The target is a DUF2750 domain-containing protein from Pseudomonadota.

Target sequence: MSYRMHPKQLENVFALTSKQRYEHFISKVCDWEELWILEDNNENFLIITPQQDLEYLPVWPHADYALAFHEVYPSLKPSQIQLDTFLEIWLPNLNNDGLKAGVLPNLGTTVWNIDPLDLKEELENELKQYE

Starting nanobody sequence: EVQLLESGGGEVQPGGSLRLSCAASGFTYDDYDDSWYRQAPGKQREWVSHISSSGSTAYAESVKGRFTISRDNAKNTLYLQMSSLRAEDTAVYYCARSYSDGGYLKEVWGQGTLVTVKP

Folding the sequences together gives this model.
């Protein structure tokens, strides 16, 4: 059910800054009302912990971005989350667990880290454009 | 509380060898997977090698046959033996460990150790 992604779009989006990828994520997720994470075969969801104990859930607007990490995480697979479930369940649970959202990480070291409730507000504000 | 500390980086001539170590501490789980990654200046992070909790290993094509990952559970230390080093192997090398905690798969990273292969 996801939008079709041209192979060069993946390369182009991954070459953007983390802020530009964040803006891209907001737009695509509000338009298609779905997003993607990585999970193992036991329904454990990948959390990345940088050296300074900052923990975040990486999220992507399309499964092909998550699949680009197959060589980094060969045992993980993309898992779809519906936007309403993300807003109502995931973001509050991340907040309660002290985790951030890591928006559209690329294969380098850059990612847009954001507090889950700030991300929730930003997505809800963007969704007003589709009313 | 959990920590990974890399060591063993340095300068080496082409064709030379280095062994990187990654000392792990503070982990209380039994099942974890360990990996090495690297990042050259101005480039994206690249996966190098993986060793699963069961001991199965995998390597990026660019290092296969030249690098060997191993783990000493008694010393709680991960190793990367690098040989036949080339200029393109110059990078900061990071170890990473993943483990399950409360429905999350958490991945912890070390601070990195620099490997420079002089031209």
């Amino acid at each position: 059910m996801s939008y079709r992604m041209h192979p060069k779009q993946l390369e182009n989006v991954f070459a953007l800054t983390s802020k530009q990828r964040y803006e891209h994520f907001i737009s695509k997720v509000c338009d298609w009302e779905e997003l993607w994470i990585l999970e193992d075969n036991n329904e454990n969801f990948l959390i990345i912990t940088p050296q300074q104990d900052l923990e975040y859930l990486p999220v992507w607007p399309h499964a092909d971005y998550a699949l680009a990490f197959h060589e980094v995480y060969p045992s993980l697979k993309p898992s779809q989350i519906q936007l309403d479930t993300f807003l109502e369940i995931w973001l509050p649970n991340l907040n309660n667990d002290g985790l951030k959202a890591g928006v559209l990480p690329n294969l380098g070291t850059t990612v847009w880290n954001i507090d889950p409730l700030d991300l929730k507000e930003e997505l809800e504000n963007e969704l007003k454009q589709y009313e | 509380e959990v920590q990974l500390l890399e060591s063993g980086g340095g300068e080496v001539q082409p064709g030379g060898s280095l062994r990187l170590s990654c000392a792990a501490s503070g982990f209380t789980y039994d099942d974890y997977d360990d990996s090495w990654y690297r990042q050259a200046p101005g480039k994206q992070r690249e996966w190098v090698s993986h060793i699963s909790s069961s001991g199965s290993t995998a390597y990026a094509e660019s290092v296969k046959g030249r690098f060997t990952i191993s783990r000493d559970n008694a010393k709680n230390t991960l190793y990367l033996q690098m040989s036949s080093l080339r200029a393109e192997d110059t990078a900061v090398y990071y170890c990473a460990r993943s483990y399950s905690d409360g429905g999350y798969l958490k991945e912890v990273w070390g601070q990195g150790t620099l490997v420079t292969v002089k031209p």

All structures and all shifts in binding described here are computed predictions, and none has been checked by experiment.

The first mutant changes the binder's CDR3 loop: G to I at position 103, Y to P at 104, L to W at 105 and E to D at 107. In the starting design, G103, L105 and E107 form backbone hydrogen bonds with a target strand at F45, I47 and T49, while Y104 rests against target I47, D97 and L99. Together the changes are predicted to impair binding severely. No reliable bound structure emerges, and although proline and a bulky tryptophan could both disturb strand pairing, their effects cannot be separated.

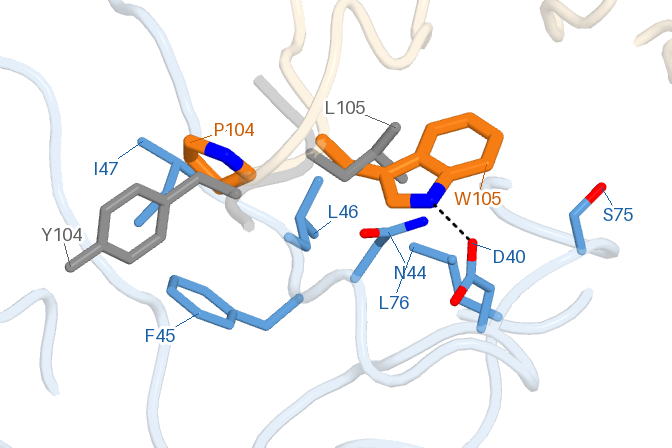
L to W at 105 and Y to P at 104, with old side chains gray, new ones orange and target residues, including N44, F45 and I47, blue. These views use one predicted model apiece and draw its polar contacts as dashes; the discussion ignores those that don't recur across predictions.

Again from the starting design, the next mutant combines S to V at position 100, L to V at 105, K to S at 106 and E to Q at 107. S100 and E107 hydrogen-bond to target N44 and Y73 respectively, L105 touches target N44 and L76, and K106 forms a salt bridge with target E55. The modelled interaction gets much weaker. The binder cannot be placed with confidence, so the combined loss of polar contacts is only a possible cause.

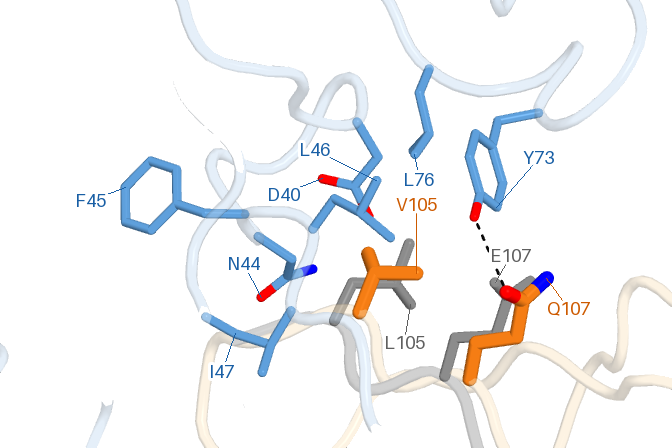
L to V at 105 and E to Q at 107, near target N44, Y73 and L76.

L to P at position 105 alters a residue whose backbone pairs with target F45 and I47. Predicted binding falls sharply. There is no dependable model of the new contacts, but proline lacks an amide hydrogen and probably interrupts the pairing.

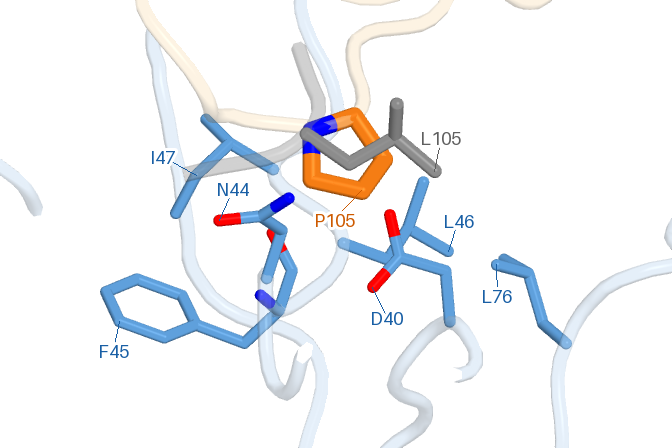
L to P at 105, beside target F45, L46 and I47.

L to F at position 105 puts an aromatic ring where leucine meets target N44 and L76. This change is predicted to impair binding. The bound arrangement is uncertain, but since phenylalanine can still make backbone hydrogen bonds, limited room for the ring is a plausible explanation.

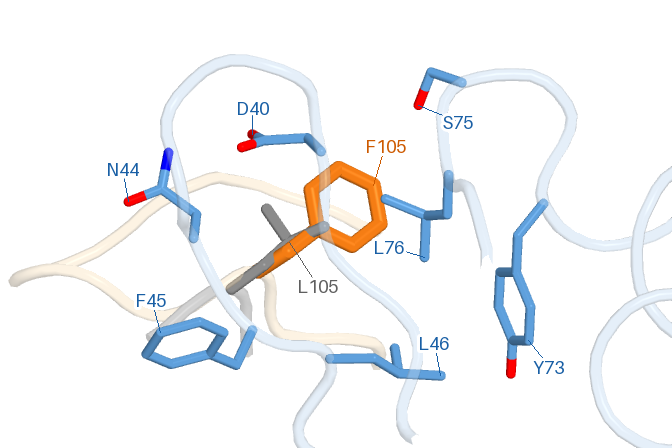
L to F at 105, with target N44, L46, Y73 and L76.

K to Y at position 106 replaces a lysine that lies against target I47 and pairs its charge with target E55. The modelled interaction gets stronger, and this mutant becomes the working design. Y106 touches both residues without the salt bridge, and binder E107 loses its hydrogen bond to target Y73. The ring may cover the nonpolar I47 well enough to outweigh these losses.

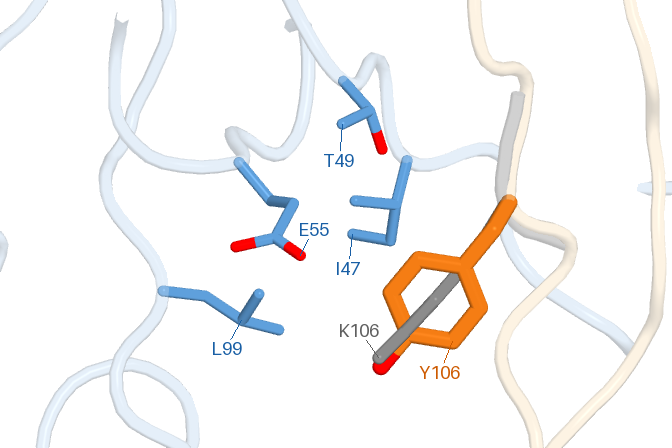
K to Y at 106, with target I47, T49, E55 and L99.

With Y106 in place, a mutant adds S to T at position 56, S to V at 100, Y to R at 104 and L to V at 105. S56, in CDR2, has no persistent contact, and S100 only grazes target D40 and N44. Y104 lies on target I47, D97 and L99, and L105 on target N44 and L76. A large loss of binding is predicted. The complex is too uncertain to assign a cause, though positions 104 and 105 have the most contact at stake.

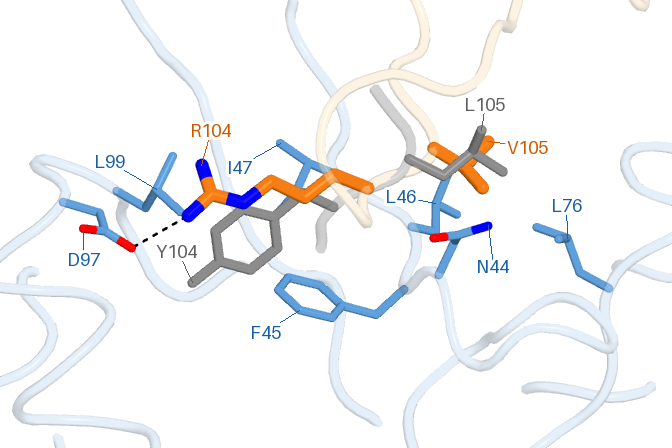
L to V at 105 and Y to R at 104, near target I47, L76, D97 and L99.

Y to R at position 104, taken alone, removes the ring that covers target I47 and L99 and the hydrogen bond it makes to target D97. The modelled interaction is weaker than in the working design. No trustworthy structure results, but the outcome suggests that a charge complementary to D97 does not make up for the lost aromatic packing.

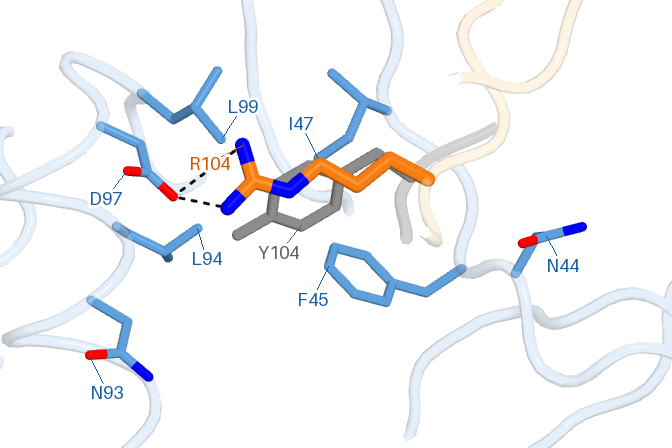
Y to R at 104, among target F45, I47, D97 and L99.

L to Y at position 105 exchanges the leucine next to target N44 and L76 for a ring bearing a hydroxyl. The change is predicted to impair binding greatly. Its contacts cannot be read reliably, but the result agrees with that for phenylalanine and points to a site poorly suited to large aromatic groups.

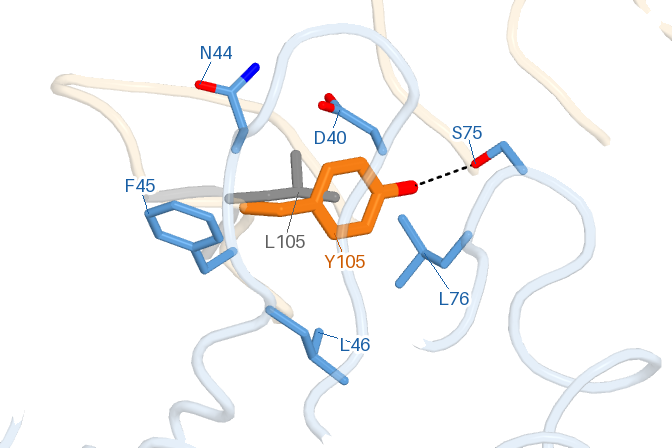
L to Y at 105, with target D40, N44, S75 and L76.

Another mutant rewrites a continuous stretch: Y to R at position 104, L to I at 105, Y to E at 106 and E to D at 107. The original residues follow the target strand around I47, reaching target D97, L76, E55 and Y73 respectively. Computed binding is far weaker, and no convincing complex forms. Arginine at 104 is already unfavorable alone, and a glutamate at 106 might also repel target E55.

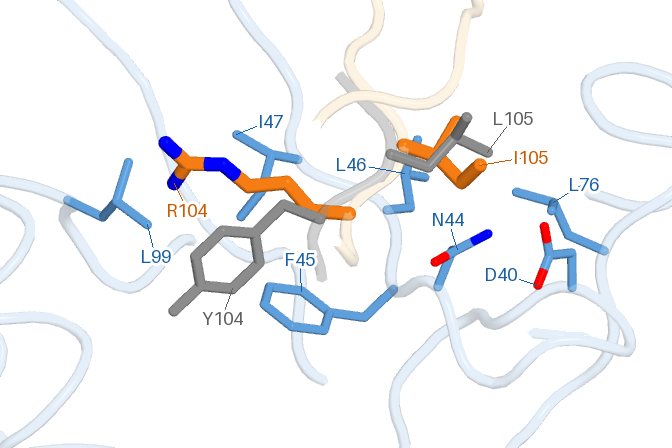
L to I at 105 and Y to R at 104, beside target F45, I47, L76 and L99.

Y to M at position 104 substitutes a flexible, nonpolar chain for the tyrosine on target I47, D97 and L99. The modelled interaction weakens greatly. Although the new contacts are unresolved, hydrophobic character alone appears insufficient here, perhaps because methionine offers neither a flat ring nor a hydrogen-bond donor for D97.

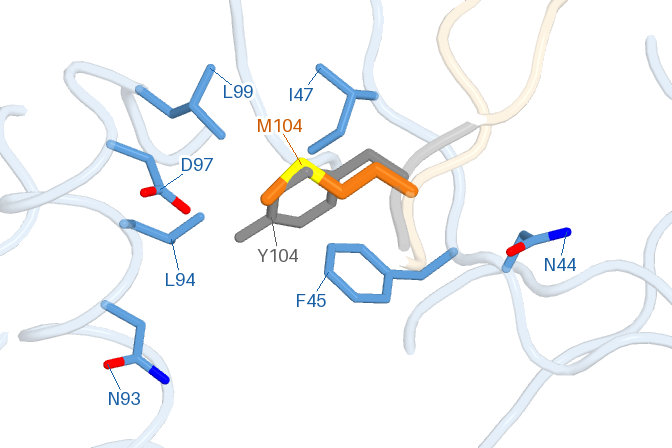
Y to M at 104, among target I47, L94, D97 and L99.

E to K at position 107 reverses the charge of a residue that leans on target Y73 and pairs through its backbone with target I47 and T49. Predicted binding is essentially unchanged, and the change is not kept. Lysine makes the same contacts, which suggests that the sign of the charge matters little here.

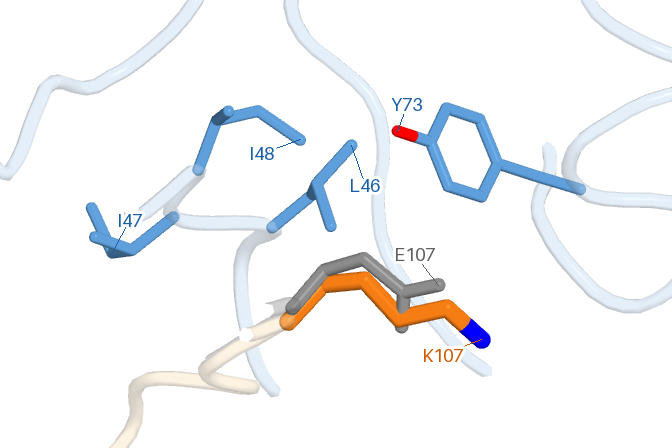
E to K at 107, with target L46, I47, I48 and Y73.

V to I at position 108 slightly enlarges the side chain that touches target T49. The modelled interaction stays about the same, so the working design retains valine. Isoleucine also touches only T49, and its extra carbon seems to find no new partner.

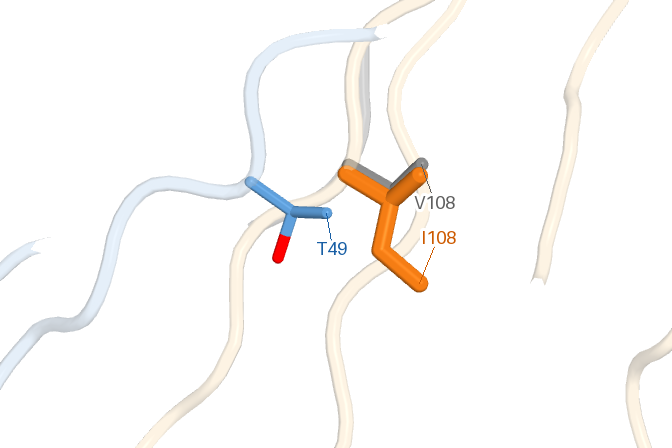
V to I at 108, next to target T49.

E to A at position 107 cuts the side chain beside target Y73 down to a methyl group. This is predicted to improve binding, and A107 joins Y106 in the working design. Alanine preserves the Y73 contact and the backbone bonds to target I47 and T49, while binder W109 gains a backbone hydrogen bond with T49. A compact, uncharged residue may let the strands pair over a longer stretch than glutamate or lysine does.

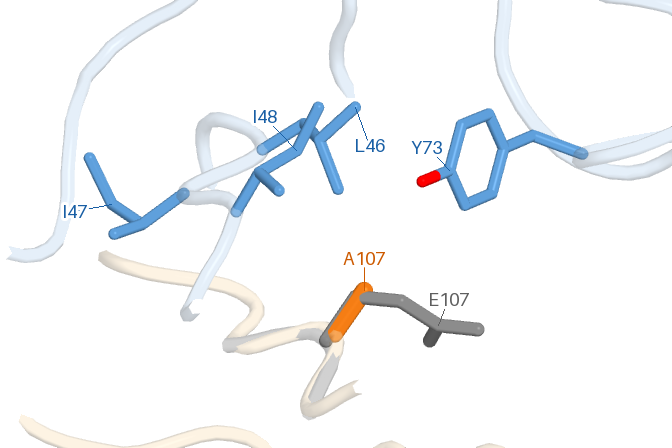
E to A at 107, with target L46, I47, I48 and Y73.

G to R at position 103 adds a long, charged side chain where glycine only pairs with the backbone of target F45. The change has no clear effect on predicted binding and is not carried forward. Arginine keeps that pairing and adds a hydrogen bond from its backbone to target N44 and a salt bridge with target D97. These added contacts do not explain the neutral result, though the cost of ordering and desolvating arginine could offset them.

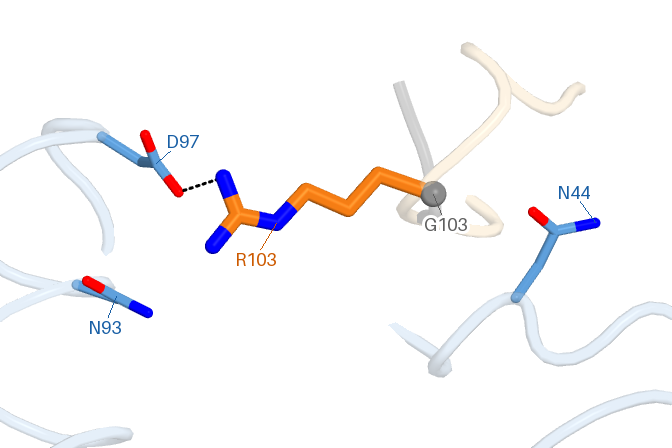
G to R at 103, near target N44, N93 and D97.

The next mutant carries G to V at position 103, L to V at 105, Y to H at 106 and A to V at 107. In the working design, G103 pairs with target F45, L105 touches target L76, Y106 lies on target I47 and E55, and A107 meets target Y73. The modelled interaction gets stronger, and all four changes enter the working design.

The backbone pairing persists. V105 contacts target N44, H106 stays on target I47 while hydrogen-bonding to target E55, and V107 reaches target L46 as well as Y73. Binder Y104 also gains contact with target F45. Valine's preference for an extended backbone may steady the paired segment, but no single change can take the credit. V105 also occurs in two mutants with much weaker predicted binding, so the accompanying changes evidently matter.

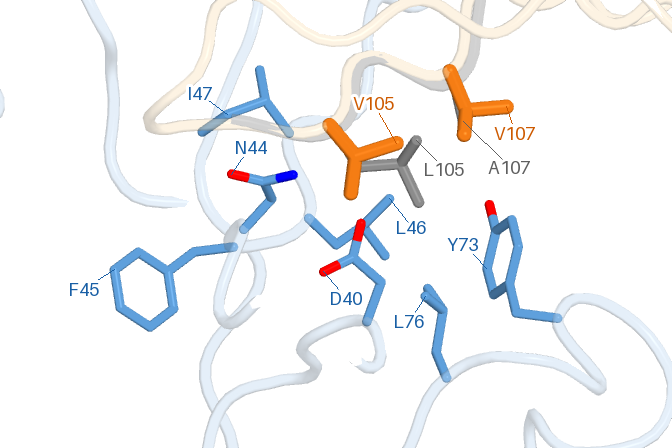
L to V at 105 and A to V at 107, with target N44, L46, Y73 and L76.

On this background, a mutant introduces Y to R at position 104, V to N at 105, V to H at 107 and V to H at 108. Y104 sits among target F45, I47, D97 and L99, and the valines touch target N44, L46, Y73 and T49. The set is predicted to impair binding severely.

R104 forms a salt bridge with target D97 but leaves target L99, and N105 hydrogen-bonds to target D40 and the N44 backbone while touching target L46. H107 loses L46, and H108 stays on target T49. Elsewhere, binder W47 gains contact with target V72, but H106 leaves target I47 and W109 loses a hydrogen bond to target Y73. The new polar contacts probably fail to repay the disturbed nonpolar packing.

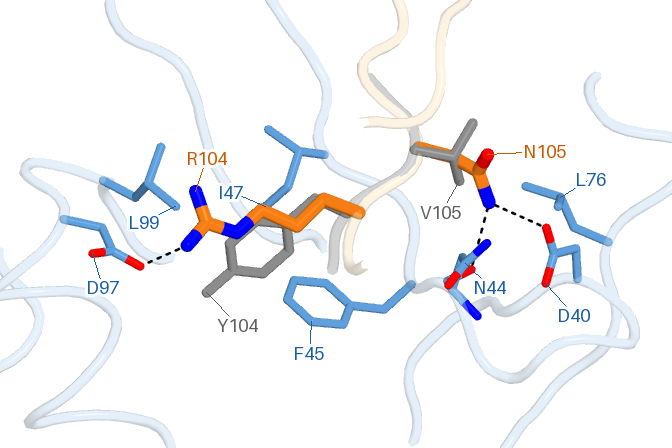
Y to R at 104 and V to N at 105, with target D40, N44, D97 and L99.

V to P at position 107 replaces a valine that rests on target L46 and Y73 and pairs with the backbone of target I47 and T49. The modelled interaction becomes far weaker. Proline keeps the side-chain contacts but loses the backbone bonds. Binder V108 also parts from T49, and binder W109 loses its hydrogen bonds to T49 and Y73. Proline's constrained backbone and missing amide hydrogen likely unzip this end of the paired segment.

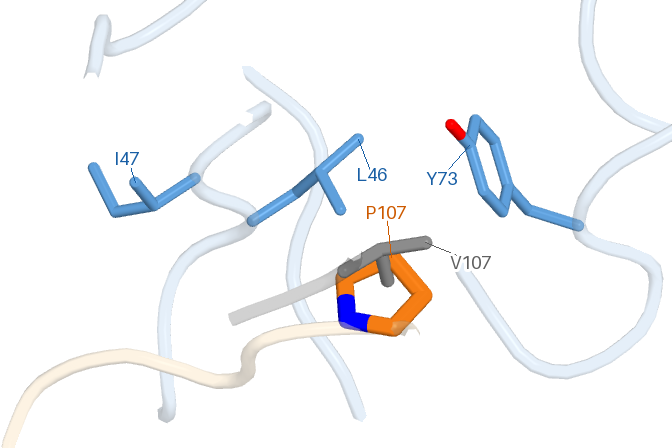
V to P at 107, beside target L46, I47 and Y73.

The best design overall carries V103, V105, H106 and V107. It is predicted to bind far better than the starting design, and its interface is modelled with moderate confidence.

Best design sequence: EVQLLESGGGEVQPGGSLRLSCAASGFTYDDYDDSWYRQAPGKQREWVSHISSSGSTAYAESVKGRFTISRDNAKNTLYLQMSSLRAEDTAVYYCARSYSDGVYVHVVWGQGTLVTVKP

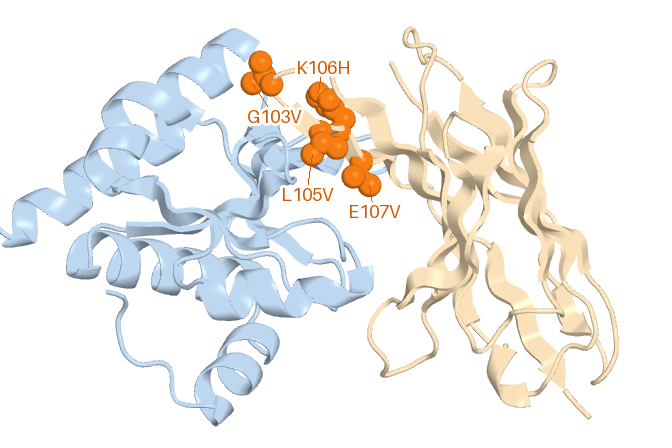
The whole complex, with the target pale blue, the binder pale orange and side chains that differ from the start as orange spheres.

The predictions favor a binder whose CDR3 runs as a strand along target F45, I47 and T49, paired through the backbones of binder positions 103, 105, 107 and 109. Valines at 103, 105 and 107 suit this arrangement as a group, and a small nonpolar residue at 107 is preferred to a long charged one. Position 104 favors tyrosine, which covers target F45, I47 and L99 while hydrogen-bonding to target D97. Position 106 favors a ring, tyrosine or histidine, against target I47 and E55, and either valine or isoleucine serves at 108. Around this core, binder S100 bonds to target N44, and the framework supplies Y37 and W109 on target V72, Q44 on target L107 and Q111 on target Q51.

The predictions disfavor proline within the paired segment, large aromatic residues at 105, and arginine or methionine at 104. An added salt bridge to target D97 brings no predicted gain in the mutants that form one, so continuous backbone pairing and well-fitted side chains appear to matter more than extra charge.